Engineer: The target is an HPr domain-containing protein from Clostridia.

Target sequence: MREFEHTVRSVVGLHPRVAGVMMHLVKDFESDVILTDGEKSGNLSKLLGILHMNIQQGDRLHLQISGKDEEVAYQELQAFMAQNL

Starting minibinder: MIEGHIKDLKRVVRKVPSAVKLVELVENNPGERLTYATRLVTAVVKRYDEGDPDITDEALFAALDLLDYVRAQ

Computed backbone of the complex, before any changes:
């Protein structure tokens, strides 16, 4: 299992299109990715749950990545969040 | 403008009657657009996750773009 935290810089938070791109990215991995924002958690492969979290600018997100390709998934998700969130 | 989003969605979901109906509900009910756009995204995402060949990536992102637009109003 790999973990990292990311603080949301986007002024609009995690808006639906970016969430869709992120879900699309995660579906290519052979790892489960759990996103936590305070007391709310969701699997990044389940877009509706992520949208319901209402992630906002300044939120400190925690990611837990577990699976066959967790090292690749960890690196790609860190890069995605740094560039888009 | 919402008319552009509606036109694009009707084109990309044309083979899925239940999605077309939800796009029409968004179009024809300006006071309930958030409700119907949310239902549209729910239906599209569910079918996409189930592997429905009639829900393409283009259809998925068109629905998400409509919801983004409606939430920003």
């Amino acid at each position: 299992m790999r973990e990292f935290e990311h603080t949301v810089r986007s002024v609009v938070g995690l808006h639906p299109r970016v969430a869709g791109v992120m879900m699309h990215l995660v579906k290519d991995f052979e790892s489960d990715v759990i996103l936590t924002d305070g007391e709310k958690s969701g699997n990044l492969s389940k877009l509706l749950g992520i949208l319901h979290m209402n992630i906002q600018q300044g939120d400190r997100l925690h990611l837990q990545i577990s699976g066959k390709d967790e090292e690749v998934a960890y690196q790609e998700l860190q890069a995605f969040m740094a560039q888009n969130l | 403008m919402i008319e552009g989003h509606i036109k694009d969605l009707k084109r990309v979901v044309r083979k899925v009657p239940s999605a077309v109906k939800l796009v029409e509900l968004v179009e024809n009910n300006p006071g309930e657009r958030l409700t119907y756009a949310t239902r549209l995204v729910t239906a599209v995402v569910k079918r996409y996750d189930e592997g429905d060949p009639d829900i393409t990536d283009e259809a998925l992102f068109a629905a998400l773009d409509l919801l983004d637009y409606v939430r920003a109003q």

Analyst: None of these binders has been made or assayed, so all structures and binding effects are predictions.

Engineer: What does A37G do in the binder's third helix?

Analyst: Ala37 has no steady contact with the target. The variant far outperforms the start in silico and becomes the template, the design that further changes build on. Gly37 makes no steady contact either, but binder Val45 now meets target Leu51, binder Lys46 meets target Leu48, and binder Asp49 gains a backbone hydrogen bond with target Lys46. Binder Asp68 loses its bond to the target's Arg17 backbone. The effect seems indirect, perhaps a shift in how the helix sits.

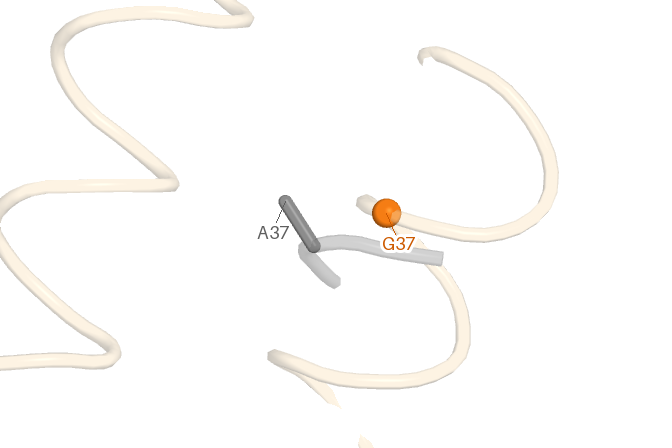
A37G, with no target residue near enough to draw; close-ups show old side chains in gray, new ones in orange and target residues in blue. In every panel, a dashed line is a polar contact in that particular model; the description keeps to bonds found in a majority of the models.

Engineer: What about Y48D/F61W?

Analyst: Tyr48 touches target Met23 and hydrogen-bonds to His24, while Phe61 lies against target Arg17, Gly20, Val21 and His24. Predicted affinity decreases sharply, and no reliable pose emerges. Losing one ring or enlarging the other could each spoil the fit against this target helix.

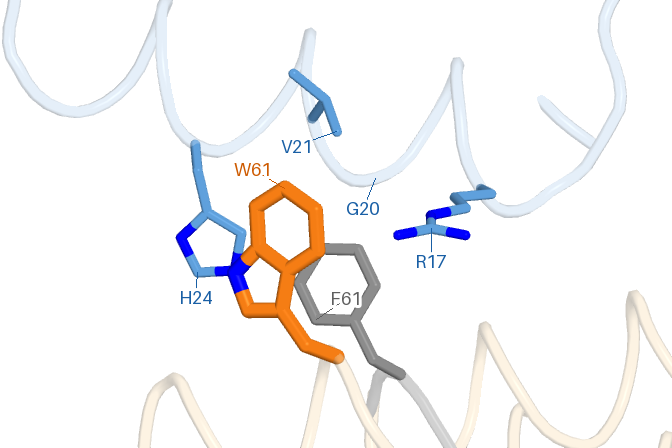
F61W beside target Arg17, Gly20, Val21 and His24.

Engineer: And D68T, in the fourth helix?

Analyst: Asp68 hydrogen-bonds to target His15 and rests against it and Pro16. This variant underperforms the template in silico. Threonine touches His15 and bonds to the target's Arg17 backbone, but the His15 bond disappears, as do the contacts gained with Gly37. That bond may help seat the binder.

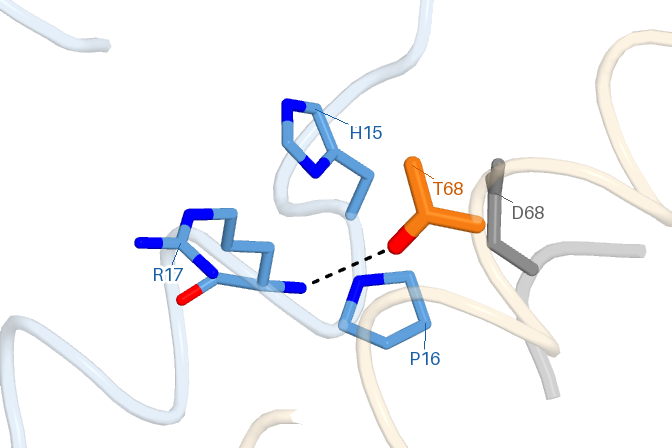
D68T with target His15, Pro16 and Arg17.

Engineer: How does D49E fare?

Analyst: Asp49, in the third helix, nestles against target Lys46 and Leu47, with a backbone hydrogen bond to the former and bonds to the backbone of target Leu47 and Leu48. Predicted affinity is essentially unchanged, so the template stays. Glu49 keeps only the Leu47 bond, and binder Val45, Leu67 and Arg71 lose touch with target Leu51. The contacts don't explain why this costs so little.

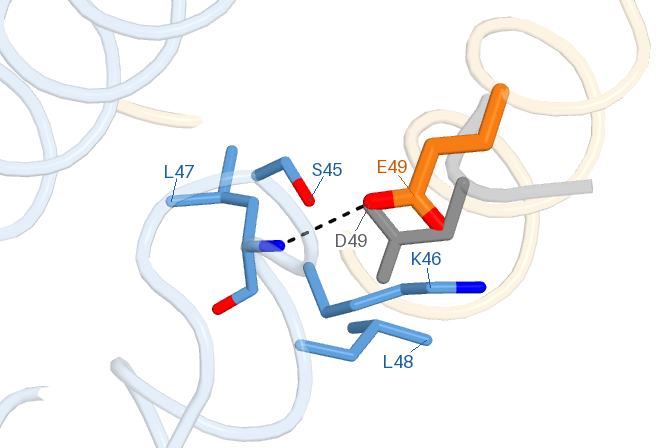
D49E near target Ser45, Lys46, Leu47 and Leu48.

Engineer: What happens with D57P?

Analyst: Asp57 touches target His24 and hydrogen-bonds to it. The variant underperforms badly in silico and cannot be placed with confidence. Proline cannot make that side-chain bond and may also distort the fourth helix.

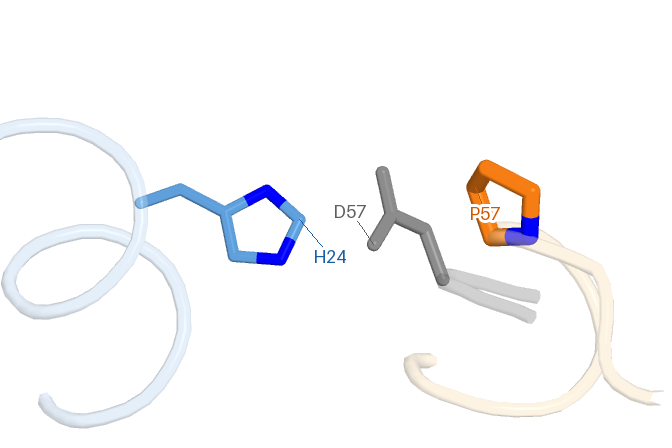
D57P next to target His24.

Engineer: And D65W, further along that helix?

Analyst: Asp65 forms a salt bridge with target Arg17. Predicted affinity decreases steeply, leaving no dependable pose. A bulky, neutral ring presumably cannot replace the charge pairing.

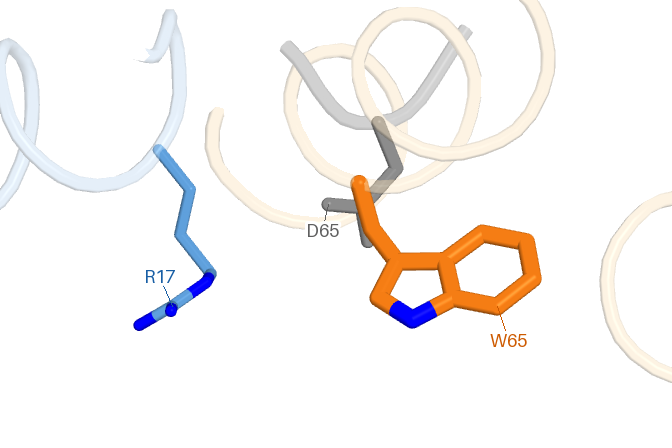
D65W next to target Arg17.

Engineer: What does L64E do?

Analyst: Leu64, also in the fourth helix, sits against target Pro16, Arg17 and Leu47. In silico the variant falls far short of the template, with no trustworthy complex. Burying a charge in this largely nonpolar spot is probably costly, even with an arginine nearby.

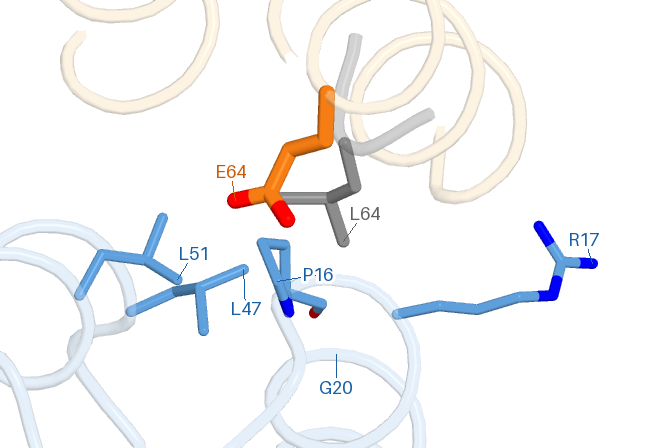
L64E laid onto the template's pose, with target Pro16, Arg17, Leu47 and Leu51.

Engineer: And L64I?

Analyst: This swaps the leucine touching target Pro16, Arg17 and Leu47 for its isomer. Predicted affinity decreases greatly, and the pose is uncertain. Being hydrophobic is apparently not enough: isoleucine branches closer to the backbone, which may suit neither the site nor the helix.

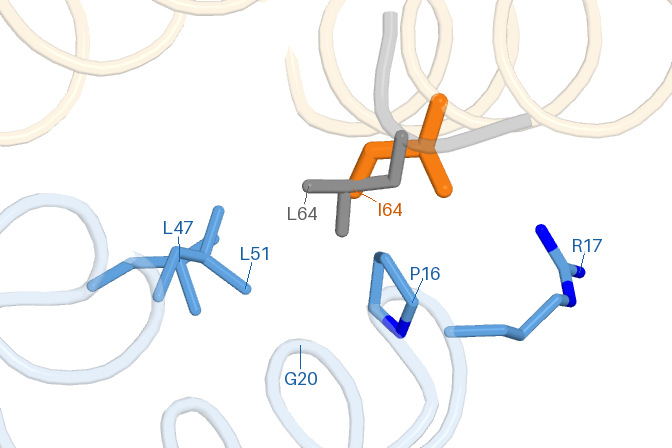
L64I among target Pro16, Arg17, Gly20, Leu47 and Leu51.

Engineer: How about Y48V/D49M?

Analyst: Tyr48 contacts target Met23 and His24, and Asp49 holds the target's Lys46 to Leu48 stretch. The pair underperforms by a wide margin in silico, without a reliable pose. Both changes remove hydrogen-bonding side chains, a plausible cause, though their effects can't be separated.

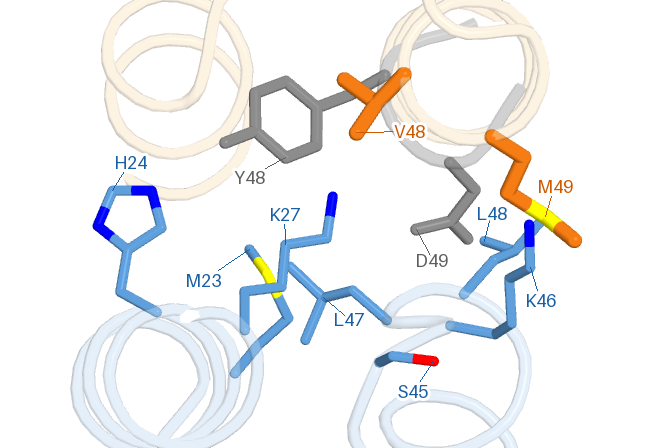
Y48V/D49M laid onto the template's pose, with target Met23, His24, Lys46, Leu47 and Leu48.

Engineer: What comes of L64Y?

Analyst: A ring replaces the leucine lying against target Pro16, Arg17 and Leu47. There is a large decrease in predicted affinity, and no convincing placement. Tyrosine is probably too big for the space.

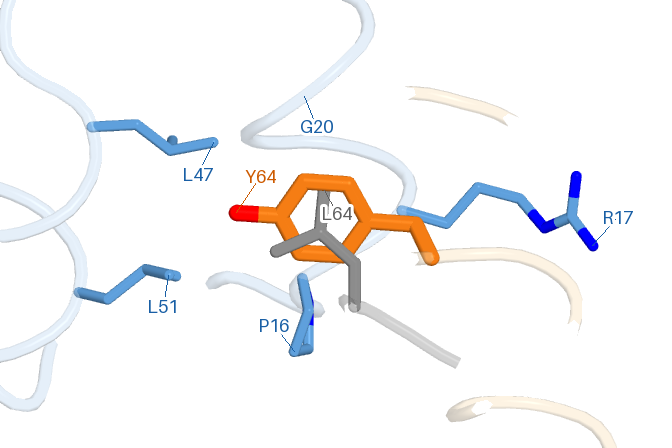
L64Y facing target Pro16, Arg17, Gly20, Leu47 and Leu51.

Engineer: And L64G?

Analyst: That removes the side chain reaching those same target residues. The variant heavily underperforms in silico, again with no settled pose. Glycine likely leaves a cavity and loosens the helix. Taken together, these substitutions suggest the site needs leucine's particular shape.

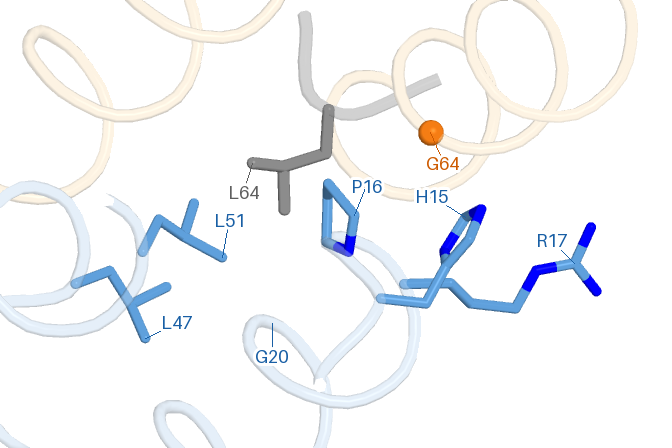
L64G with target Pro16, Arg17, Leu47 and Leu51 nearby.

Engineer: What does D49F/D57H give?

Analyst: Asp49 bonds to the backbone of target Leu47 and Leu48, and Asp57 to target His24. Predicted affinity decreases drastically, and the binder's position is unresolved. Phenylalanine's ring cannot accept those backbone bonds, although the histidine could also be responsible.

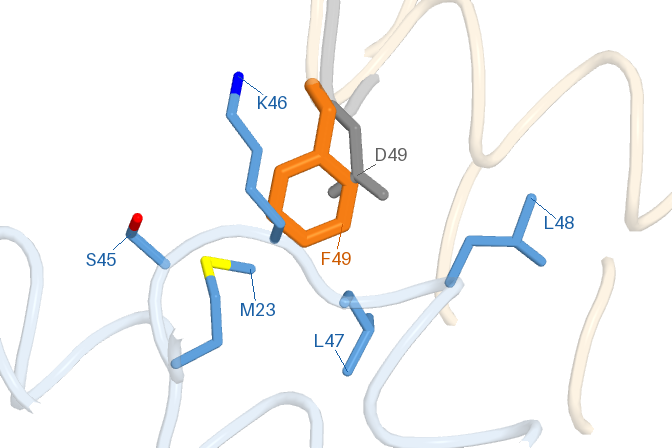
D49F laid onto the template's pose, near target Ser45, Lys46, Leu47 and Leu48.

Engineer: How does F61Q/D68Q compare?

Analyst: Phe61 covers target Arg17, Gly20, Val21 and His24, and Asp68 bonds to target His15. This variant greatly underperforms in silico and yields no credible pose. Target Gly20, lacking a side chain, probably leaves a flat patch better suited to a ring than to polar glutamine, but neither change is isolated here.

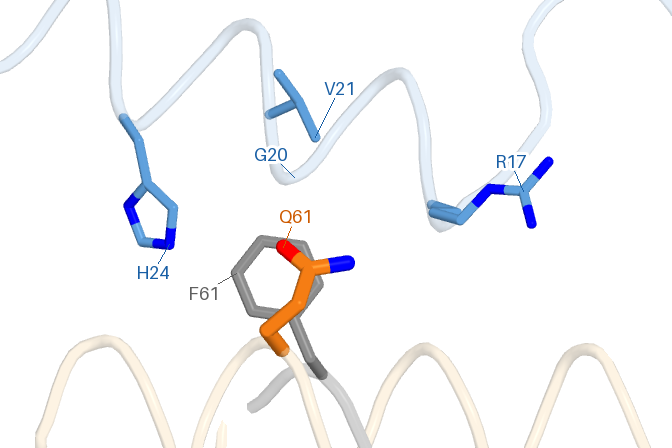
F61Q opposite target Arg17, Gly20, Val21 and His24.

Engineer: What about D68Y alone?

Analyst: Asp68 touches target His15 and Pro16, hydrogen-bonding to the histidine. Predicted affinity decreases. Tyrosine still touches both but lacks the bond, and binder Asp49 loses its backbone bond with target Lys46. As with threonine, merely touching His15 seems insufficient.

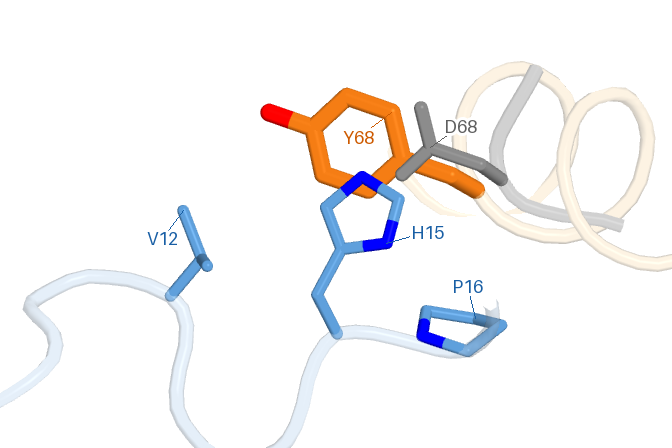
D68Y near target Val12, His15 and Pro16.

Engineer: And combined, as F61Q/D68Y?

Analyst: This replaces both the ring over target Gly20 and Val21 and the aspartate at target His15. The variant underperforms the template severely in silico, with no dependable pose. Since D68Y alone costs less, losing Phe61 appears to add damage of its own.

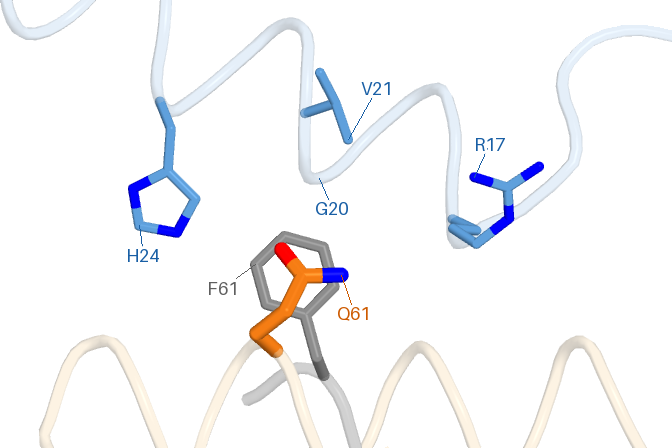
F61Q with target Arg17, Gly20, Val21 and His24.

Engineer: What happens with K46R/D57E?

Analyst: The binder's Lys46 leans on target Leu48, and Asp57 bonds to target His24. Predicted affinity decreases sharply. Glu57 keeps the His24 contacts, but Arg46 only grazes Leu48. Binder Val45 loses target Leu51 and binder Asp49 loses target Lys46, while Asp68 regains the target's Arg17 backbone. Either longer side chain might push the binder back toward its starting arrangement.

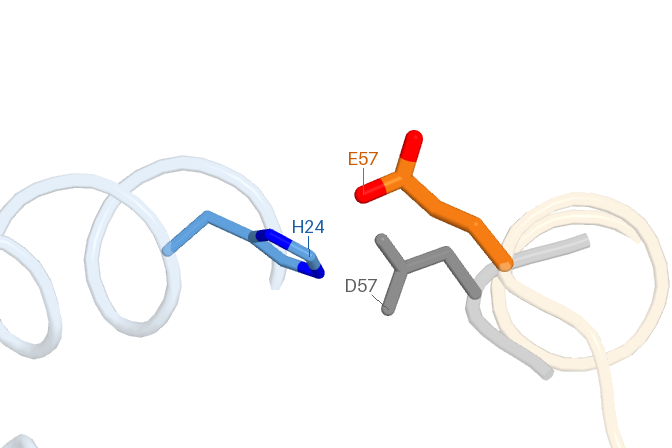
D57E beside target His24.

Engineer: And V45A/F61M?

Analyst: Val45 touches target Leu47, Leu48 and Leu51, and Phe61 spans target Arg17, Gly20, Val21 and His24. The pair underperforms in silico. Ala45 no longer reaches Leu51, and Met61 misses Val21. Binder Leu67 and Arg71 also lose target Leu51, while target Arg17 trades binder Leu64 for Asp68. Thinner nonpolar packing at either changed position could explain it.

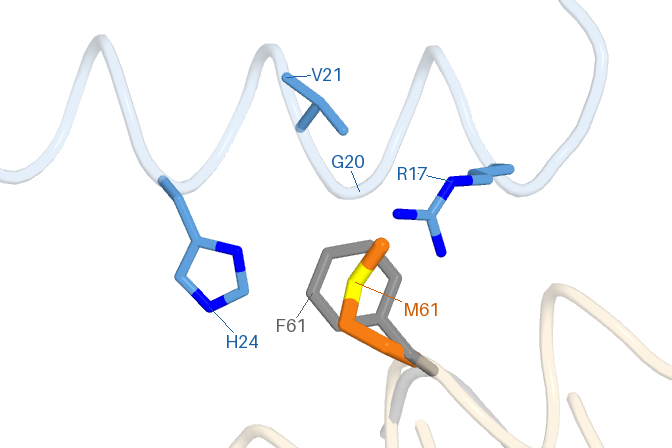
F61M against target Arg17, Gly20, Val21 and His24.

Engineer: How about D57E/D65N?

Analyst: Asp57 bonds to target His24, and Asp65 pairs with target Arg17. Predicted affinity decreases a great deal, and no clear pose remains. Neutral asparagine cannot form the salt bridge, but Glu57 has now appeared in two poor variants and may contribute too.

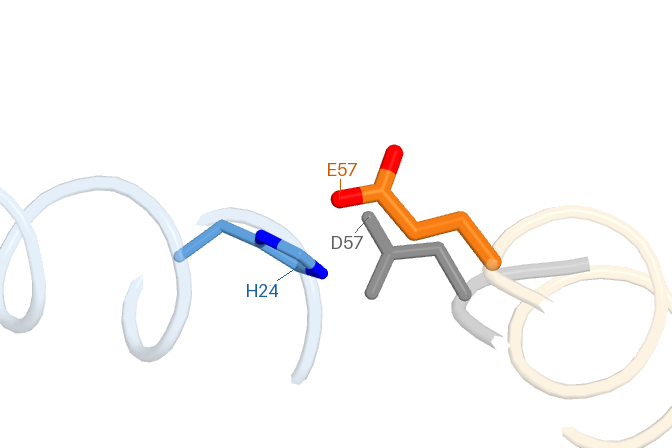
D57E facing target His24.

Engineer: What does K46Y/D68S do?

Analyst: Binder Lys46 rests on target Leu48, and Asp68 contacts target His15 and Pro16. This variant outperforms the template in silico and replaces it. Tyr46 lies against Leu48, and Ser68 keeps the His15 hydrogen bond and Pro16 contact, though binder Leu64 loses target Arg17. The ring may cover the leucine better, while serine preserves the bond that threonine and tyrosine lack at position 68. Neither change can be credited alone.

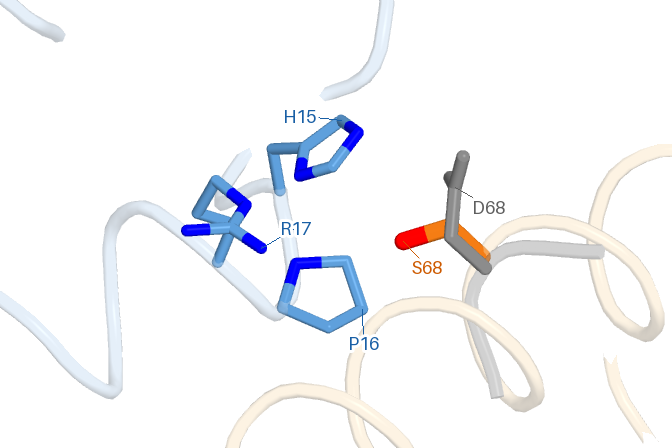
D68S with target His15, Pro16 and Arg17.

Engineer: Which design is best overall?

Analyst: A37G/K46Y/D68S, which far outperforms the start in silico and has a confidently predicted interface.

Its sequence: MIEGHIKDLKRVVRKVPSAVKLVELVENNPGERLTYGTRLVTAVVYRYDEGDPDITDEALFAALDLLSYVRAQ

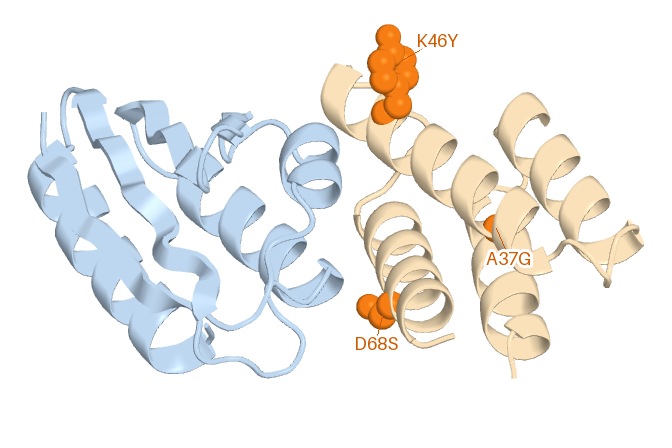
The final complex, with the target pale blue, the binder pale orange and side chains that differ from the start as orange spheres.

Engineer: So what does this target want from a binder?

Analyst: The predictions favor closely fitted nonpolar side chains on the third and fourth helices. Binder Val45, Tyr46, Leu64 and Leu67 together cover target Pro16, Leu47, Leu48 and Leu51, while the rings of binder Tyr48 and Phe61 lie along the target helix from Arg17 to His24.

Around these, they favor short polar side chains: Asp49 for the backbone of target Leu47 and Leu48, Asp57 beside target His24, Asp65 for target Arg17, and serine or aspartate at binder position 68 to bond with target His15. Away from the interface, they prefer glycine to alanine at binder position 37.

They argue against altering Leu64's size, branching or charge, making position 61 polar, putting proline at 57, removing the charge at 65, or giving up the hydrogen bond to target His15.